How do you grip a protein surface that mixes greasy side chains with amides and charges? Covering the hydrocarbon can pay well, but burying a polar group without a partner has a cost. That is the problem posed by a largely helical site on a STAS/SEC14 domain-containing protein from Hymenobacteraceae, approached here with a 78-residue minibinder.

The target sequence: MHPTPHLQQVFKDDLISIQIDKDLSLLYVEWFKHPQSSEFREVYQRLADIILGSQVKYWLSDARAIHYLELGDQNWIIKEMAPLLKQSKLLKFARLITKEGMEMMDVVRLYDQLEHNPELVVKTKFELFNNSEDALEWLLADE

The starting binder: SEEEEKKRLVKEVKETAAKIFEIQERAEDGAKPTEEDYKEFNEALDKLAVVGYAALAAGAAVEIAEPIFKVAIGLAFH

In silico complex, binder last:
Amino acid sequence: MHPTPHLQQVFKDDLISIQIDKDLSLLYVEWFKHPQSSEFREVYQRLADIILGSQVKYWLSDARAIHYLELGDQNWIIKEMAPLLKQSKLLKFARLITKEGMEMMDVVRLYDQLEHNPELVVKTKFELFNNSEDALEWLLADE
Amino acid sequence: SEEEEKKRLVKEVKETAAKIFEIQERAEDGAKPTEEDYKEFNEALDKLAVVGYAALAAGAAVEIAEPIFKVAIGLAFH
């Protein structure tokens, strides 16, 4: 069981919605369709600003509408997100993906199983789910 | 020996991750990825998972953490 979020909309267009529950420290992002690379990068720059400005601890990304991540976007996101995660208060990131996407995520699961490394610079844990209820249960569990 | 196997697995993890990073970097620098690039990338990801879990089982979590973290970020954030 988890508390029921009371989300306030921060941004919405035909591609994405961004909502925050400040009391739960929860960022909720829902993708409505697959982005082009320029759209993806603009969204992530906006999200970086929100994450640093709002100091959220928990992020749920409903990315089930995203079919694949372009290879160049993967390189870009590595460069953008590593320093962001170090600066942020983000403790948990959950992504909703389809069953078809789950096969490609074995490396994400491997990272999640690595023991705490004192030389690892990020505190954020990553998990993948196929439904929002399981993701919210994990994100909002009492630690 | 167990230590030699651990070192071999760590080397394979780092080499496989470096291949993934090279493919990703080529795509970002303006060359449009081909279907062969995606095939090569997916094969490298599959190998990385296999050797990474083997390296973890061999006690190499510390040695593989950085490359696995970087690949994981590229896959996880949408």

Every structure and every shift in binding below comes from computation, and none has been checked by experiment. Each mutant is built on and compared with the best design so far, the incumbent.

The mutant p.Gln24Leu/p.Val62Pro is predicted to boost binding and becomes the incumbent. In the binder's first helix, Leu24 gives up glutamine's hydrogen bond to target Gln74, but still lies against Gln74 and Asn75 and now reaches Leu71. Binder Pro62, in the third helix, only grazes target Asn117 and Glu119. The new hydrophobic contact may help, though the two substitutions cannot be judged separately.

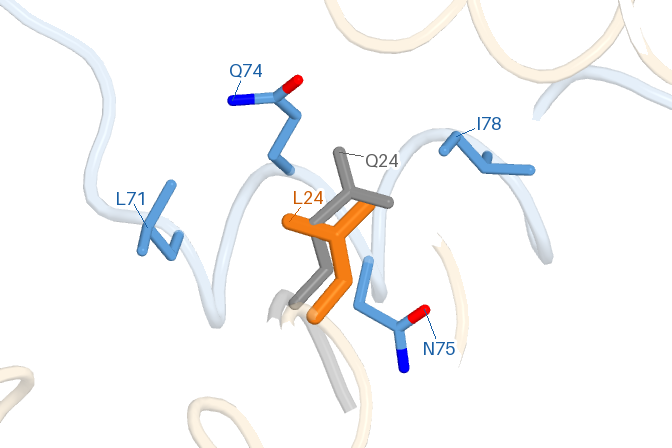
Close-up of p.Gln24Leu by target Leu71, Gln74, Asn75 and Ile78, with the old side chain gray, the new one orange and target residues blue. The close-ups each come from a single predicted structure, whose polar contacts are dashed; some don't hold up in repeat predictions, and the text doesn't count them.

Next, p.Lys70Ala gives a poorer predicted binder. In the third helix, the binder's lysine rests against target Ile78, which alanine scarcely reaches. Lysine has a long hydrocarbon stem beneath its charge, and that stem is probably what is missed.

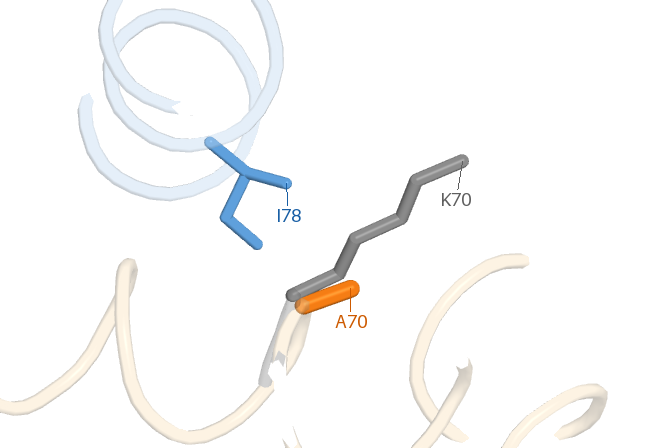
The p.Lys70Ala substitution beside target Ile78.

At the same position, p.Lys70Leu gives a better predicted binder and is kept. Leucine maintains the contact with target Ile78 without carrying a charge. Together, the two mutants suggest that this spot rewards nonpolar bulk long enough to meet the isoleucine.

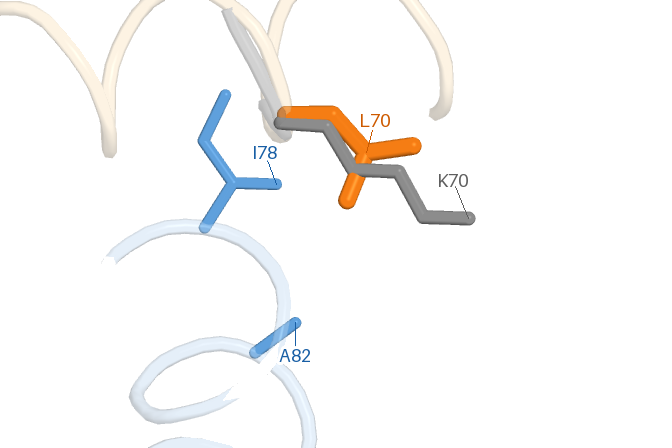
The p.Lys70Leu substitution with target Ile78 and Ala82.

With p.Ala61Ser/p.Leu75Trp, binding is predicted to diminish. Both sit in the binder's third helix. Ser61 adds a hydrogen bond to the backbone of target Glu115, while Trp75 keeps leucine's contact with target Val108 but trades Val107 for Met104 and Met105. The large ring may fit less well, though either substitution could be responsible.

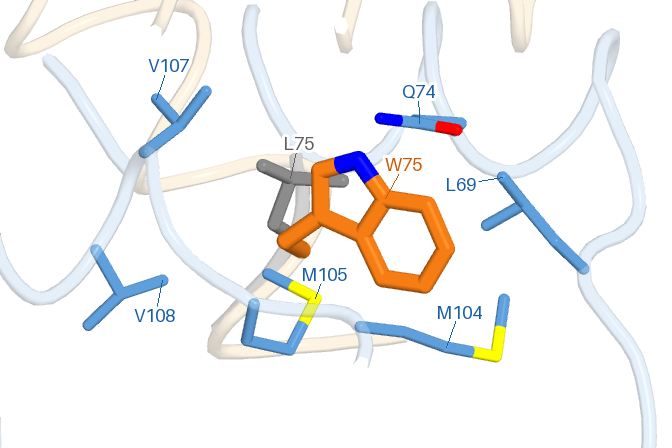
The p.Leu75Trp substitution near target Met104, Met105, Val107 and Val108.

Changing the binder's C-terminal residue, p.His78Phe, leaves predicted binding about the same, and the incumbent stays. Histidine touches target Leu69 and hydrogen-bonds to Glu70 and Arg95. Phenylalanine loses those bonds, makes backbone bonds to target Trp31 and Ser61, and settles among Phe40, Tyr44, Ile66 and their neighbors. Binder Tyr38, meanwhile, loses its bond to the target's Leu69 backbone, so gains and losses may cancel.

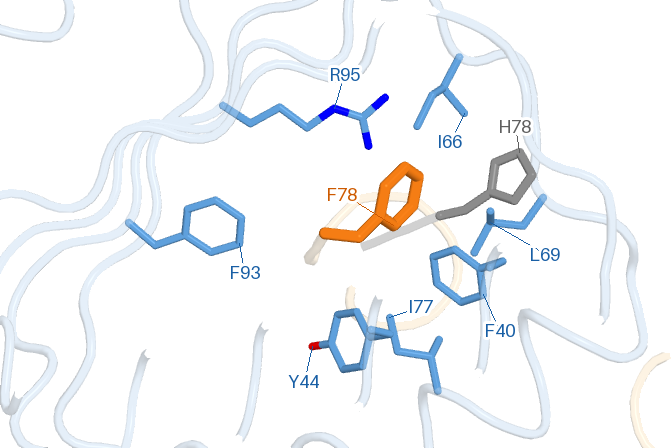
The p.His78Phe substitution among target Phe40, Tyr44, Ile66 and Leu69, with the old binder laid onto the new pose.

The third-helix substitution p.Ala72Leu is predicted to boost binding, and it carries forward. Alanine already touches target Val108, Tyr111 and Phe126; leucine keeps these and adds Val107. The likely explanation is that a methyl group leaves spare room in this hydrophobic patch, which the branched side chain fills.

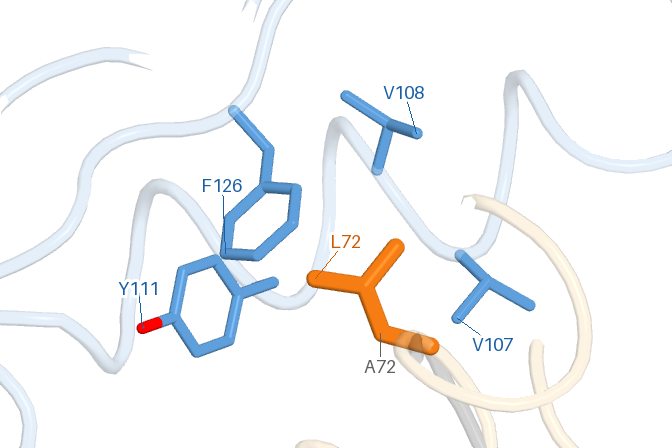
The p.Ala72Leu substitution against target Val107, Val108, Tyr111 and Phe126.

For p.Phe77Met, the result is a far poorer predicted binder. At the end of the binder's third helix, Phe77 nests among target Tyr44, Trp59, Ile77, Met81, Leu85, Phe93 and Phe126. Methionine loses Tyr44, Ile77 and Leu85. It is hydrophobic too, but a slim, flexible chain apparently cannot replace a broad, rigid ring in this pocket.

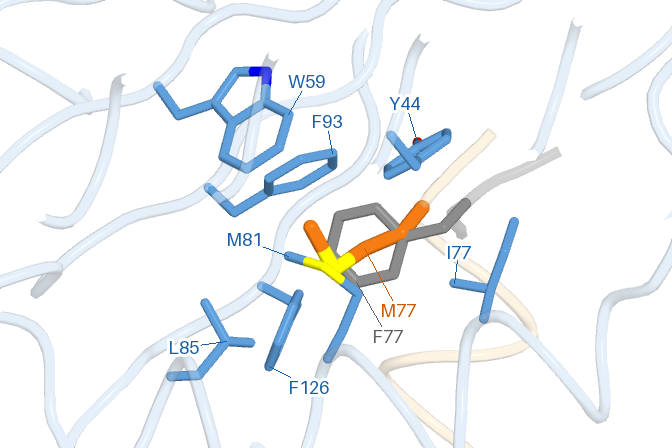
The p.Phe77Met substitution surrounded by target Tyr44, Trp59, Ile77, Met81, Leu85, Phe93 and Phe126.

Predicted binding is essentially unchanged by p.Glu28Asp/p.Asn42Phe, so neither is adopted. In the binder's first helix, Asp28 preserves glutamate's salt bridge to target Arg41 and hydrogen bond to Asn75. In the second, Phe42 reaches target Leu69 and Glu103, where asparagine had no steady partner. The added contact brings no net benefit in this pairing.

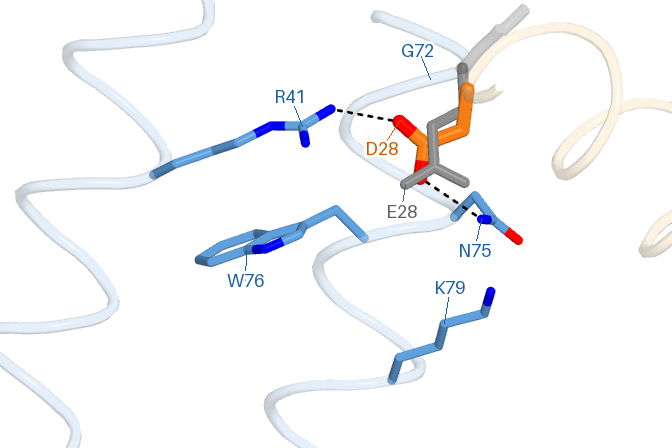
The p.Glu28Asp substitution near target Arg41, Gly72 and Asn75.

In the second helix, p.Leu48Val is predicted to diminish binding. Leucine only brushes target Leu110, and valine only brushes Val107 and Leu110, so direct contacts explain little. Valine is less suited to helices and may unsettle the binder, whose Pro33 also loses touch with target Leu71.

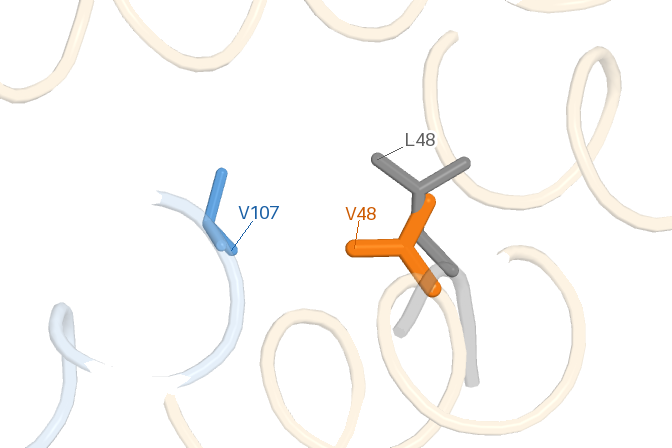
The p.Leu48Val substitution beside target Val107.

Further along that helix, p.Tyr53Arg/p.Leu56Phe makes a better predicted binder and takes over as the incumbent. Binder Tyr53 lay against target Arg109 and Leu110, hydrogen-bonding to the latter's backbone, whereas arginine just skims Asp106 and Leu110. Binder Phe56 extends leucine's contact with target Gln113 to Leu114. The ring's coverage or arginine's charge near the aspartate could help, but neither substitution is tested alone.

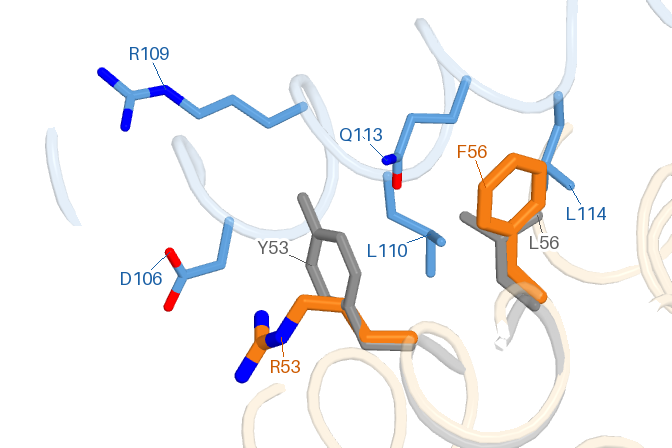
The p.Tyr53Arg and p.Leu56Phe substitutions with target Asp106, Arg109, Leu110, Gln113 and Leu114.

Combining p.Glu28Asp/p.His78Phe yields a poorer predicted binder. Binder Asp28 retains the bond to target Asn75 and makes a salt bridge to Arg41 that glutamate lacks in this incumbent. Binder Phe78 again reaches target Phe40, Tyr44 and Ile66, but gives up histidine's contact with Met104. Elsewhere, binder Tyr38 loses its bonds to the backbone of target Leu69 and Leu71.

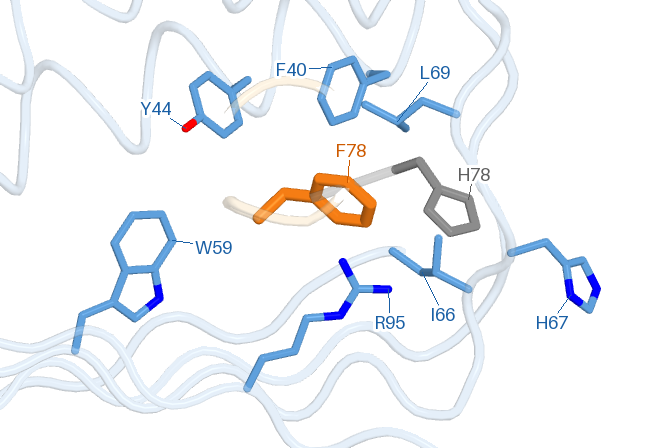
The p.His78Phe substitution near target Phe40, Tyr44, Ile66 and Arg95, with the old binder laid onto the new pose.

Alone on this incumbent, p.His78Phe is also predicted to diminish binding, so the loss does not require Asp28. The ring finds the same partners, and binder Tyr38 and Phe41 again let go of target Leu69. Seating the ring may cost contacts elsewhere, a trade that breaks even in the earlier design but not here.

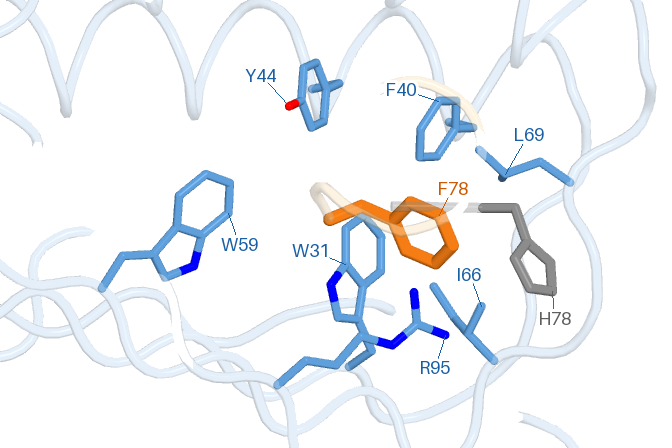
The p.His78Phe substitution with target Trp31, Phe40, Tyr44 and Leu69, the old binder laid onto the new pose.

Near the end of the third helix, p.Ala76Leu produces a poorer predicted binder. Like alanine, leucine touches target Phe93 and Phe126 and bonds through its backbone to Arg95. The extra bulk finds no new partner, and binder Gly74 loses its backbone bond to target Gln74, which suggests crowding.

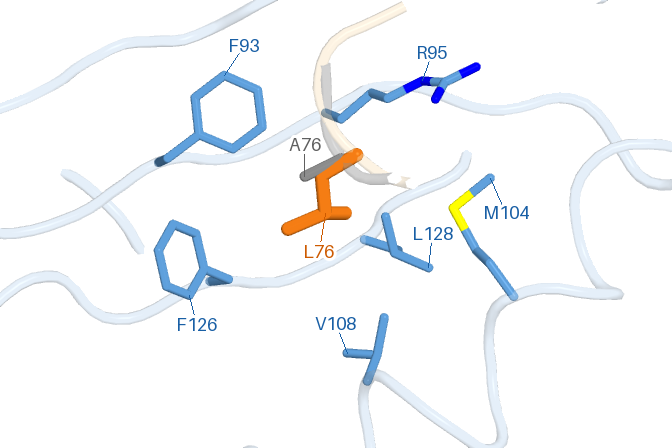
The p.Ala76Leu substitution next to target Phe93, Arg95 and Phe126.

The pair p.Ala61Val/p.Ile73Tyr is predicted to diminish binding sharply. In the binder's third helix, Val61 makes firmer contact than alanine, meeting target Asn117 and Leu120. Binder Tyr73 abandons isoleucine's partners, target Ile78 and Phe126, for Ala82, Leu85 and Lys86. Tyrosine may be too large for the original niche, although valine's share of the loss is unknown.

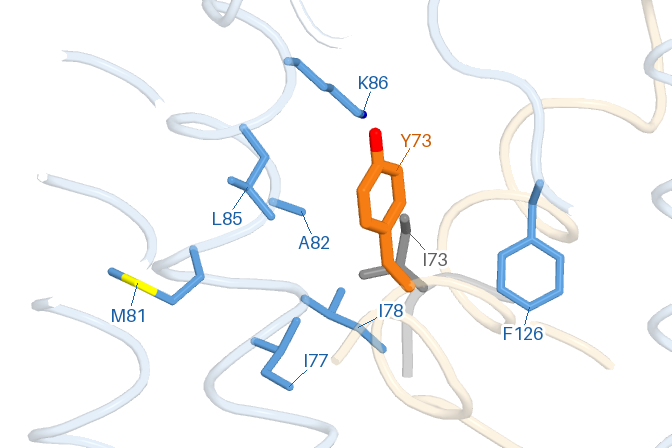
The p.Ile73Tyr substitution among target Ile78, Ala82, Leu85, Lys86 and Phe126.

With p.Pro33Val/p.Glu66Ile, the design is a much poorer predicted binder. In the incumbent, loop residue Pro33 rests on target Leu71, and third-helix Glu66 forms a salt bridge with target Lys86. The mutant cannot be placed reliably on the target, so its contacts are unknown. Losing proline's rigidity, the charge pair or both might be the cause.

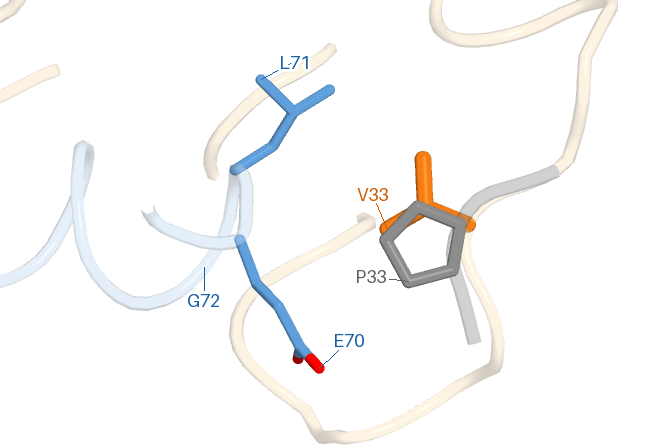
The p.Pro33Val substitution near target Glu70, Leu71 and Gly72.

The mutant p.Arg53Leu/p.Leu72Tyr is predicted to diminish binding. Binder Leu53 sits more firmly on target Leu110 than arginine does, and binder Tyr72 meets the same target residues as leucine: Val108, Tyr111 and Phe126. The contacts offer no clear explanation, though tyrosine's hydroxyl may be unwelcome in that greasy patch.

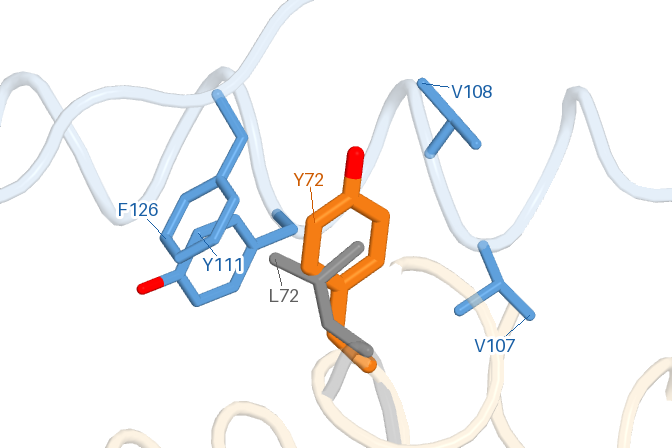
The p.Leu72Tyr substitution beside target Val108, Tyr111 and Phe126.

The best design overall carries p.Gln24Leu/p.Tyr53Arg/p.Leu56Phe/p.Val62Pro/p.Lys70Leu/p.Ala72Leu. It is a far better predicted binder than the start, with a confidently modelled interface.

Its sequence: SEEEEKKRLVKEVKETAAKIFEILERAEDGAKPTEEDYKEFNEALDKLAVVGRAAFAAGAAPEIAEPIFLVLIGLAFH

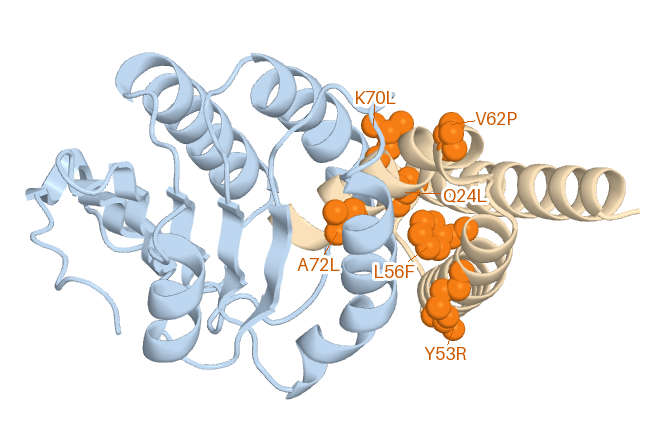
The final complex, with the target pale blue, the binder pale orange and side chains that differ from the start as orange spheres.

What does this target want? The predictions favor a well-fitted hydrophobic face on the binder's third helix. They prefer phenylalanine at 77 in the pocket lined by target Tyr44, Trp59 and Phe93, leucine at 70 against target Ile78, leucine at 72 by target Val108 and Tyr111, and a small alanine at 76. Binder Ile68, Phe69, Ile73 and Leu75 complete that face.

Around it, the favored design covers target Leu71 with Pro33, Tyr38 and Phe41, and keeps polar links from Glu28 to target Asn75 and from Glu66 to target Lys86. Binder Leu24, Arg53, Phe56 and Pro62 are supported only as the pairs in which they arrive.

The predictions argue against methionine at binder position 77, alanine at 70, valine at 48, leucine at 76 and phenylalanine at 78. Large aromatics at 72, 73 and 75 are suspect too, as is replacing Pro33 and Glu66, though that evidence comes from double mutants. In these models, added bulk seems to pay when it fills available room without displacing the contacts already made.